Student: Which surface of this RidA family protein from Acetobacteraceae does the antibody Fv cover?

Target: MMPRALCPSGLSVPVGPYSHAVLAGGLIHVSGLLSLDGDGRLVGAGDAVAQARHIFGLLERILAGSGSDLRHVVKLTFFLTDLRDRFALNQVRSEIFDEWRPASTLVQVAGLIGDGTLMEIEAIATLAESPVS

Starting Fv: VH: QVQLLQSGAELVRPGASVTLSCKASGYDSDIGIIHWVKQTPVRGLDWIGAFNALLGEQASNQKVKGRAILTADKSSSTAYMELRSLTSEDSAVYYCTRNDGDYGLYVWGTGTTVTVSS VL: DVLMTQTPLSLPVSLGGQASISCRSSQSLLNDDGEDNLEWYLQKPGQSPKLLIYKASNRASGVPDRFSGSGSGTDFTLKISRVETEDLGVYYCFQSLQLPFTFGGGTKLEIK

Co-folded model of the target and the binder:
Amino acid sequence: MMPRALCPSGLSVPVGPYSHAVLAGGLIHVSGLLSLDGDGRLVGAGDAVAQARHIFGLLERILAGSGSDLRHVVKLTFFLTDLRDRFALNQVRSEIFDEWRPASTLVQVAGLIGDGTLMEIEAIATLAESPVS
Amino acid sequence: QVQLLQSGAELVRPGASVTLSCKASGYDSDIGIIHWVKQTPVRGLDWIGAFNALLGEQASNQKVKGRAILTADKSSSTAYMELRSLTSEDSAVYYCTRNDGDYGLYVWGTGTTVTVSS
Amino acid sequence: DVLMTQTPLSLPVSLGGQASISCRSSQSLLNDDGEDNLEWYLQKPGQSPKLLIYKASNRASGVPDRFSGSGSGTDFTLKISRVETEDLGVYYCFQSLQLPFTFGGGTKLEIK
């Protein structure tokens, strides 16, 4: 099956040589997401909870565009500029994923692209399959 | 209310370069993504490119690739377009514009006329 | 590149009459959420372009309800009922689905 770039609403078309997500081999590969609105502006300046909520909202929209959802996320990778923000992130993550526990990597980085961005989150998800009921 | 204030008219010679400026002012002067649009009487409106001021990334129409350099200065809320190696076909009105949420290109500058004349 | 074809190029109308402008894209403008990334702009003489319609059918703020957009996928229409002198100018369709973004060639609305 040929790879397919996804075109979700709620994000601007990438200004740069990348896609927000690519569907290939039954997997959705999601680029590192930052807390930006559709106009390319930072959402939640100085607020790790707000940035995390916004990023997971973007992730959910991207997955929904290919018929998937957060329960099909199999891997998360978190890049933080300050590890103290992991507590806010984990609070939001528990709310969003409830009892689902994707494989996870969390690291501190020296910096992220874009002034004021506190975290970048990338994900890999499977396609949703209809349950047998 | 947001305005995009563009620099004044330019008269330049073939082969030269010109830099056009686009300053965001008003309540929401965070420039975000700025688009540049060329207008001529014959061809109408042509999208040239866009620059994401937060991320420092640009996309350009392949037709002008390499001659249009898009930048911004966040401290002054000003976007710039440098056009290099000008020819008479670059004579046009150039607009900067940006989205407002889901509303498309809602905010437009007043345009800068560039005249390339030998 | 997504080719945007507008017809007609020139559209003479009577005041109070109706105008209809067609825009066709070389590929679907639907995004993965089922929304069309098609916009309509009006440029009146001596002015900057102004957004009229976004997502194919939604009127921008301050746009009178005599303007209506319709269509989906590759075939779109802008209709203007009861044309007024303020409606004269050049109309452009525009796709914002994929880079490079592209305009239609324009339709000049003018009085018969």
């Amino acid at each position: 099956m040929m790879p397919r770039a996804l075109c979700p609403s709620g994000l601007s078309v990438p200004v740069g040589p990348y896609s927000h997500a690519v569907l290939a081999g039954g997997l959705i590969h999601v680029s590192g997401l930052l807390s930006l609105d559709g106009d390319g502006r930072l959402v939640g300046a100085g607020d790790a909870v707000a940035q995390a909520r916004h990023i997971f909202g973007l992730l959910e929209r991207i997955l929904a565009g290919s018929g998937s959802d957060l329960r099909h996320v199999v891997k998360l990778t978190f890049f933080l500029t300050d590890l103290r923000d992991r507590f806010a992130l984990n609070q939001v993550r528990s709310e969003i994923f409830d009892e689902w526990r994707p494989a996870s990597t969390l690291v501190q980085v020296a910096g992220l692209i874009g002034d004021g961005t506190l975290m970048e989150i990338e994900a890999i998800a499977t396609l949703a399959e209809s349950p047998v009921s | 209310q947001v305005q995009l204030l563009q620099s004044g008219a330019e008269l330049v010679r073939p082969g030269a370069s010109v830099t056009l400026s686009c300053k965001a002012s008003g309540y929401d002067s965070d420039i975000g993504i700025i688009h540049w649009v060329k207008q001529t009487p014959v061809r109408g409106l042509d999208w040239i490119g866009a620059f994401n001021a937060l991320l420092g990334e640009q996309a350009s129409n392949q037709k002008v690739k390499g001659r249009a350099i898009l930048t911004a200065d966040k401290s002054s809320s000003t976007a710039y377009m440098e056009l290099r190696s000008l020819t008479s076909e670059d004579s046009a009105v150039y607009y900067c514009t940006r989205n407002d949420g889901d509303y498309g290109l809602y905010v437009w500058g007043t345009g800068t006329t560039v005249t390339v004349s030998s | 590149d997504v080719l945007m074809t507008q017809t007609p190029l020139s559209l003479p109308v009577s005041l109070g009459g109706q105008a209809s402008i067609s825009c066709r894209s070389s590929q679907s403008l639907l995004n993965d959420d089922g929304e069309d990334n098609l916009e309509w702009y009006l440029q009146k003489p001596g002015q900057s372009p102004k957004l009229l319609i976004y997502k194919a059918s939604n009127r921008a703020s301050g746009v009178p309800d005599r303007f209506s957009g319709s269509g989906s996928g590759t075939d779109f229409t802008l209709k203007i009922s009861r044309v007024e002198t303020e409606d004269l100018g050049v109309y452009y369709c525009f796709q914002s689905l994929q880079l490079p973004f592209t305009f239609g060639g324009g339709t000049k609305l003018e009085i018969k």

Tutor: Mostly loops: the target's stretch from R4 to V15, the loop carrying D39 and R41, and the one around G114. Numbering is sequential along the target, heavy chain (HC) and light chain (LC). All the structures and binding outcomes we discuss come from computation, not measurement.

Student: What does HC G101A do in CDR-H3?

Tutor: It is predicted to strengthen binding greatly. Glycine made a backbone hydrogen bond to target D39. Alanine bonds to the backbone of target G38 and packs against G10, L11 and G38, so its methyl probably fills a small gap. HC Y106 also gains a hydrogen bond to target D39. This mutant becomes the template, the design we build on.

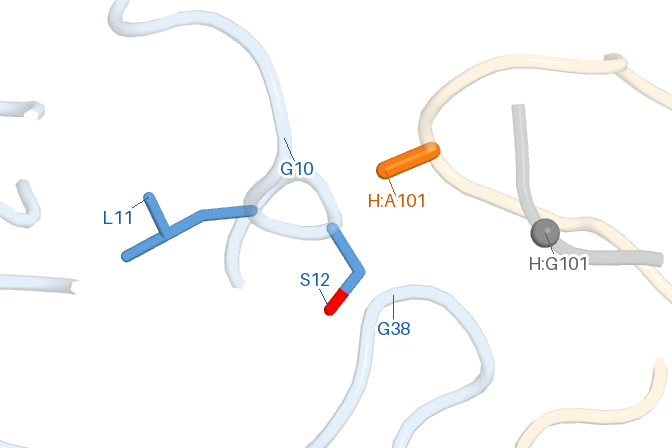
HC G101A near target G10, L11, S12 and G38, with the old binder laid onto the new pose (old side chain gray, new orange, target blue). Dashes in these pictures mark polar contacts in a single prediction; the text follows the consensus of the predictions, so the two can differ.

Student: And HC D28W + HC E57Y + LC D32W?

Tutor: That is a much poorer predicted binder. The tryptophans still pack, but HC 28 loses its salt bridge to target R41, and LC 32 loses its bridge to R4 and hydrogen bonds to C7. Those losses may outweigh the tyrosine's wider contact, though no mutation is isolated.

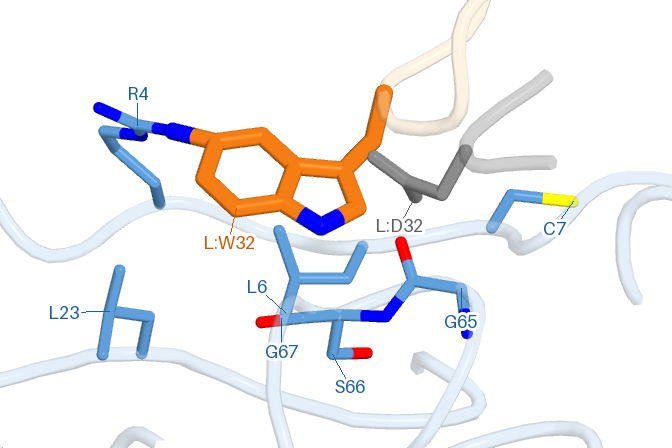
LC D32W with target R4, L6, C7 and G65.

Student: What about HC L54F + L55S + R98G?

Tutor: Together they are predicted to be very harmful. In CDR-H2, phenylalanine reaches target L34, but serine gives up leucine's packing on L36 and I113. Glycine removes a CDR-H3 salt bridge to target D39. Either loss could matter.

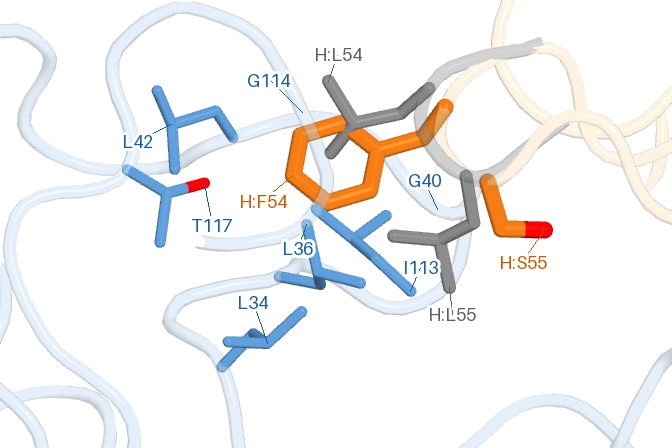
HC L54F + L55S with target L34, L36, L42 and I113.

Student: How does HC G32D + N99D + Y106L fare?

Tutor: It is predicted to weaken binding severely, and its pose is too uncertain to read. HC G32 and N99 lie near target D39, so acids there might be repelled, and leucine cannot supply tyrosine's hydrogen bond.

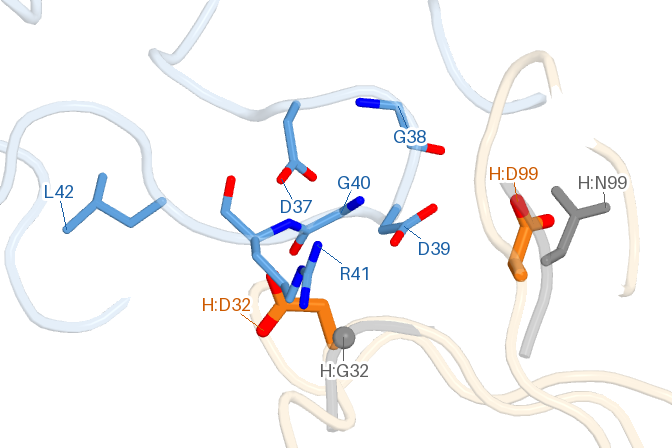
HC G32D + N99D laid onto the earlier design's pose, near target G38, D39 and R41.

Student: What happens with HC N52H?

Tutor: It is a better predicted binder and becomes the template. This CDR-H2 position keeps its packing on target V15 and adds G40, perhaps because the ring spans the space between them.

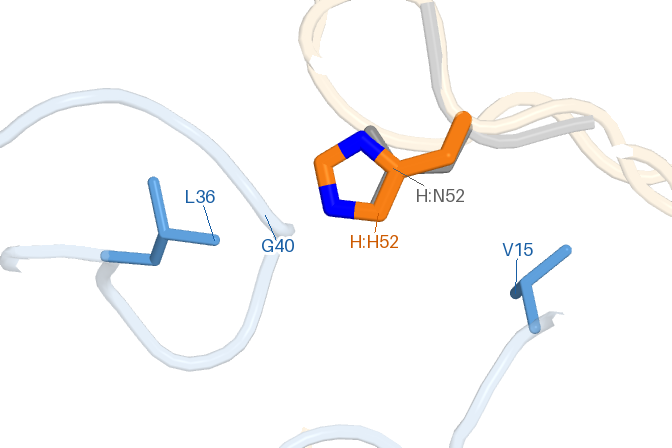
HC N52H with target V15, L36 and G40.

Student: And nearby, HC L54V?

Tutor: It is predicted to be harmless, with no gain, so the template stays. Leucine packs on target L42, G114 and D115; valine packs on L36 and G114 and bonds backbone to backbone with D115, apparently an even trade.

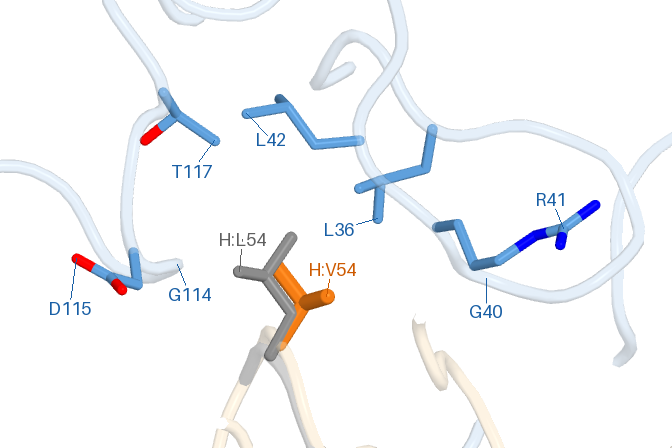
HC L54V with target L36, L42, G114 and D115.

Student: What comes of HC D30M + I33L + R98S?

Tutor: A far poorer predicted binder. In CDR-H1, methionine only grazes target R41, while leucine keeps the backbone bond to D39 but loses isoleucine's packing on V15, D39 and G40. The salt bridges from HC R98 and D28 also vanish, so the blame cannot be assigned.

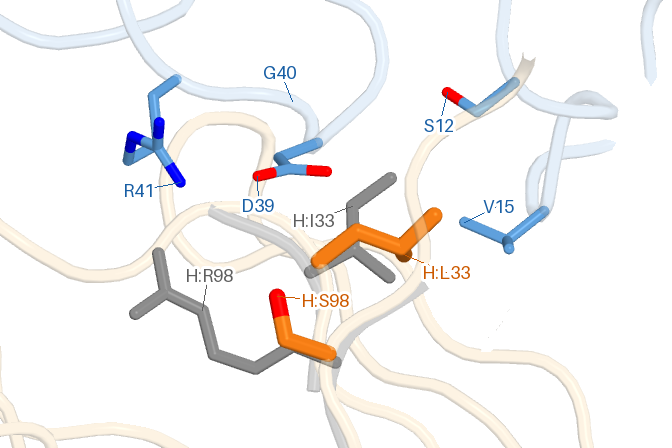
HC I33L + R98S with target V15, D39, G40 and R41.

Student: What about HC D28E?

Tutor: Predicted binding is essentially unchanged. The longer acid preserves the salt bridge to target R41, although it also approaches the like-charged D39. Charge seems to matter more than length.

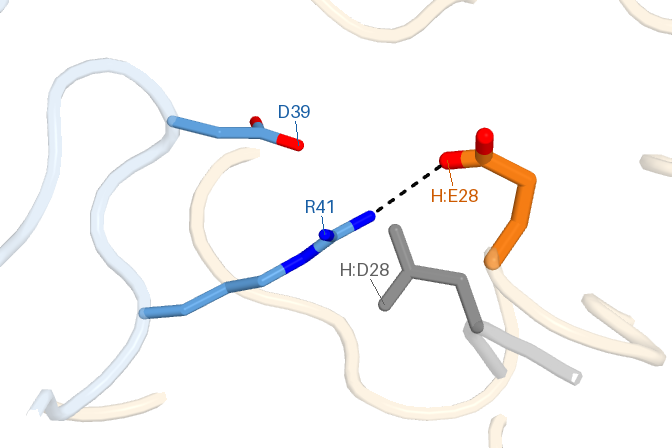
HC D28E with target D39 and R41.

Student: And HC D30E + H52Q + N99M?

Tutor: The combination is predicted to be harmless, but no improvement. Glutamate still packs on target R41, and methionine, like asparagine, scarcely meets the target. Glutamine keeps target V15 and swaps packing on G40 for a hydrogen bond to its backbone, possibly serving the same purpose.

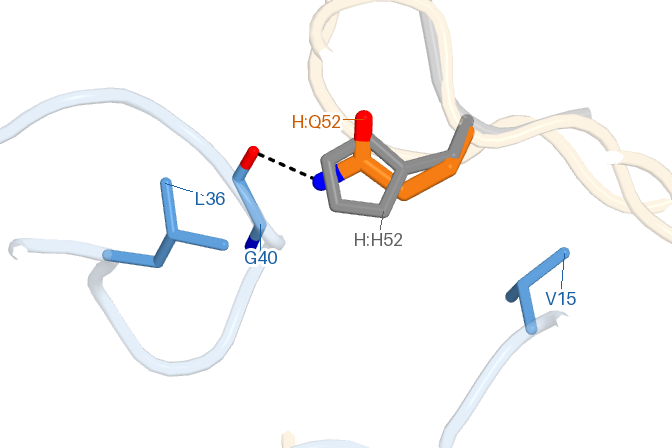
HC H52Q with target V15, L36 and G40.

Student: What does HC A59P do?

Tutor: It is predicted to be very harmful. Proline packs on target V15, which alanine only brushes, while HC I33 loses that contact. The contacts hardly explain so large a drop; proline may strain the backbone at the end of CDR-H2.

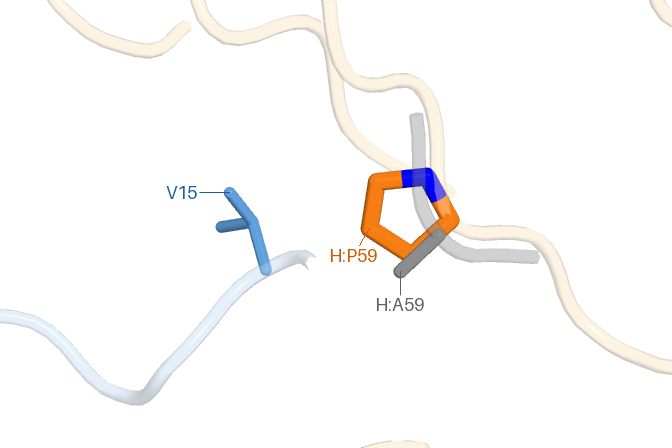
HC A59P beside target V15.

Student: How about HC A101N?

Tutor: It is predicted to weaken binding. Alanine's packing on target G10, L11 and G38 disappears, and the backbone bond returns to D39, as with glycine. Asparagine is probably too large or polar for this spot.

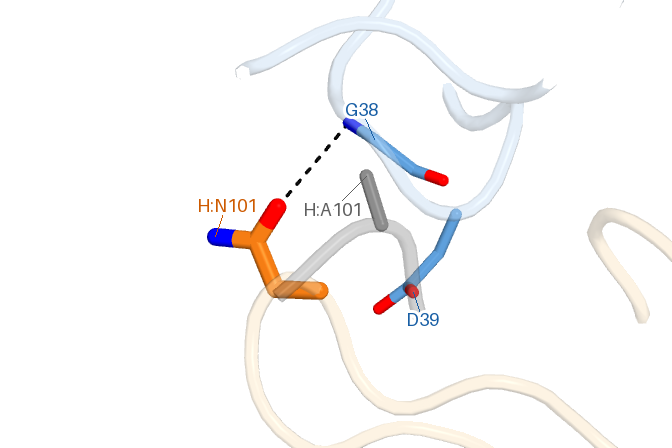
HC A101N near target G38 and D39, with the old binder laid onto the new pose.

Student: And HC L54M?

Tutor: Predicted binding stays about level. Methionine exchanges target L42 and D115 for L36, keeps G114 and adds a backbone bond to it. Along with valine, this suggests the site accepts several hydrophobic shapes.

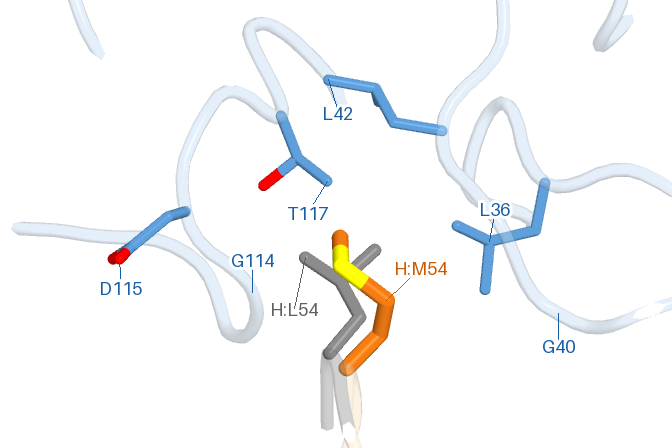
HC L54M with target L36, L42, G114 and D115.

Student: What about HC I33L + A59P + Y106D?

Tutor: This mutant is a much poorer predicted binder. Proline again packs on target V15, leucine loses packing on D39 and G40, and aspartate abandons tyrosine's hydrogen bond to D39. Proline alone is already very harmful in the predictions, so we cannot judge the other two.

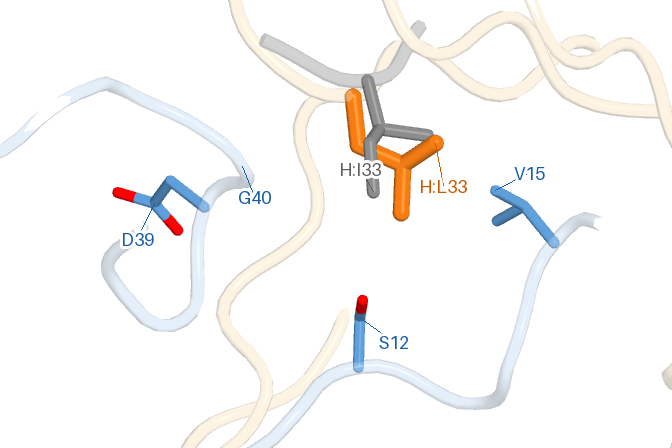
HC I33L with target S12, V15, D39 and G40.

Student: How does HC E57L fare?

Tutor: It is predicted to be harmless, and the template stays. Leucine retains glutamate's packing on target V15 and adds I113 without evident benefit, so this CDR-H2 charge seems dispensable here.

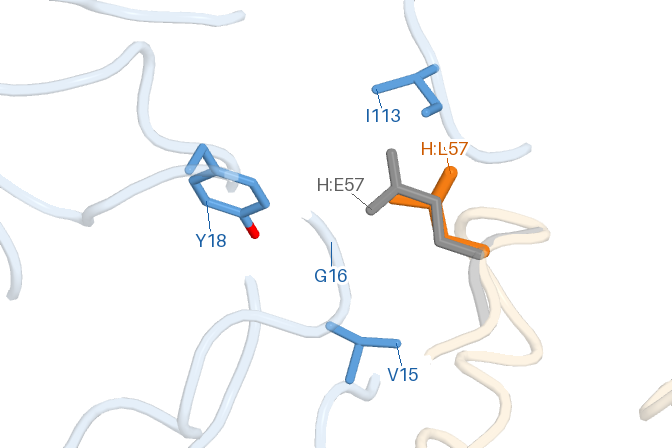
HC E57L with target V15, G16, Y18 and I113.

Student: And HC A59S + HC D100N + LC D33H?

Tutor: They are predicted to be helpful together, giving a new template. In CDR-L1, aspartate contacted only target S9; histidine packs on P8, S9, R61 and G65 and hydrogen-bonds to the backbones of the latter three. Asparagine replaces an acid near target D39 with a hydrogen bond to it, and serine packs on V15. Any of these could contribute.

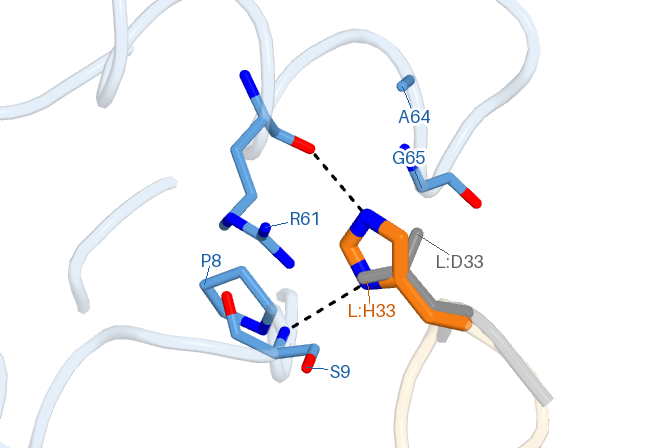
LC D33H with target P8, S9, R61, A64 and G65.

Student: Which design is best overall?

Tutor: That one, a far better predicted binder than the start, with a confidently modelled interface. It carries HC N52H + A59S + D100N + G101A and LC D33H.

Final Fv: VH: QVQLLQSGAELVRPGASVTLSCKASGYDSDIGIIHWVKQTPVRGLDWIGAFHALLGEQSSNQKVKGRAILTADKSSSTAYMELRSLTSEDSAVYYCTRNNADYGLYVWGTGTTVTVSS VL: DVLMTQTPLSLPVSLGGQASISCRSSQSLLNDHGEDNLEWYLQKPGQSPKLLIYKASNRASGVPDRFSGSGSGTDFTLKISRVETEDLGVYYCFQSLQLPFTFGGGTKLEIK

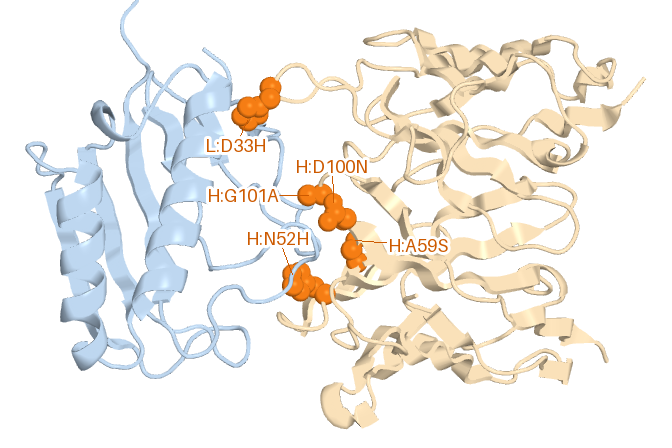
The final complex, target pale blue and binder pale orange, with side chains that differ from the start as orange spheres.

Student: So what does this target want from a binder?

Tutor: The predictions favor alanine at HC 101, against target G10, L11 and G38, and histidine at HC 52, across V15 and G40. With less certainty, they favor acids at HC 28 and LC 32 for target R41 and R4, and hydrophobic residues at HC 54 and 55 for the patch around L36, I113 and G114. Also supported only in combination are isoleucine at HC 33, neutral hydrogen-bonding side chains at HC 100 and 106 for target D39, and histidine at LC 33.

They argue against proline at HC 59 and glycine or asparagine at HC 101. More tentatively, avoid crowding target D39 with acids, removing HC R98, or trading salt bridges for aromatic bulk.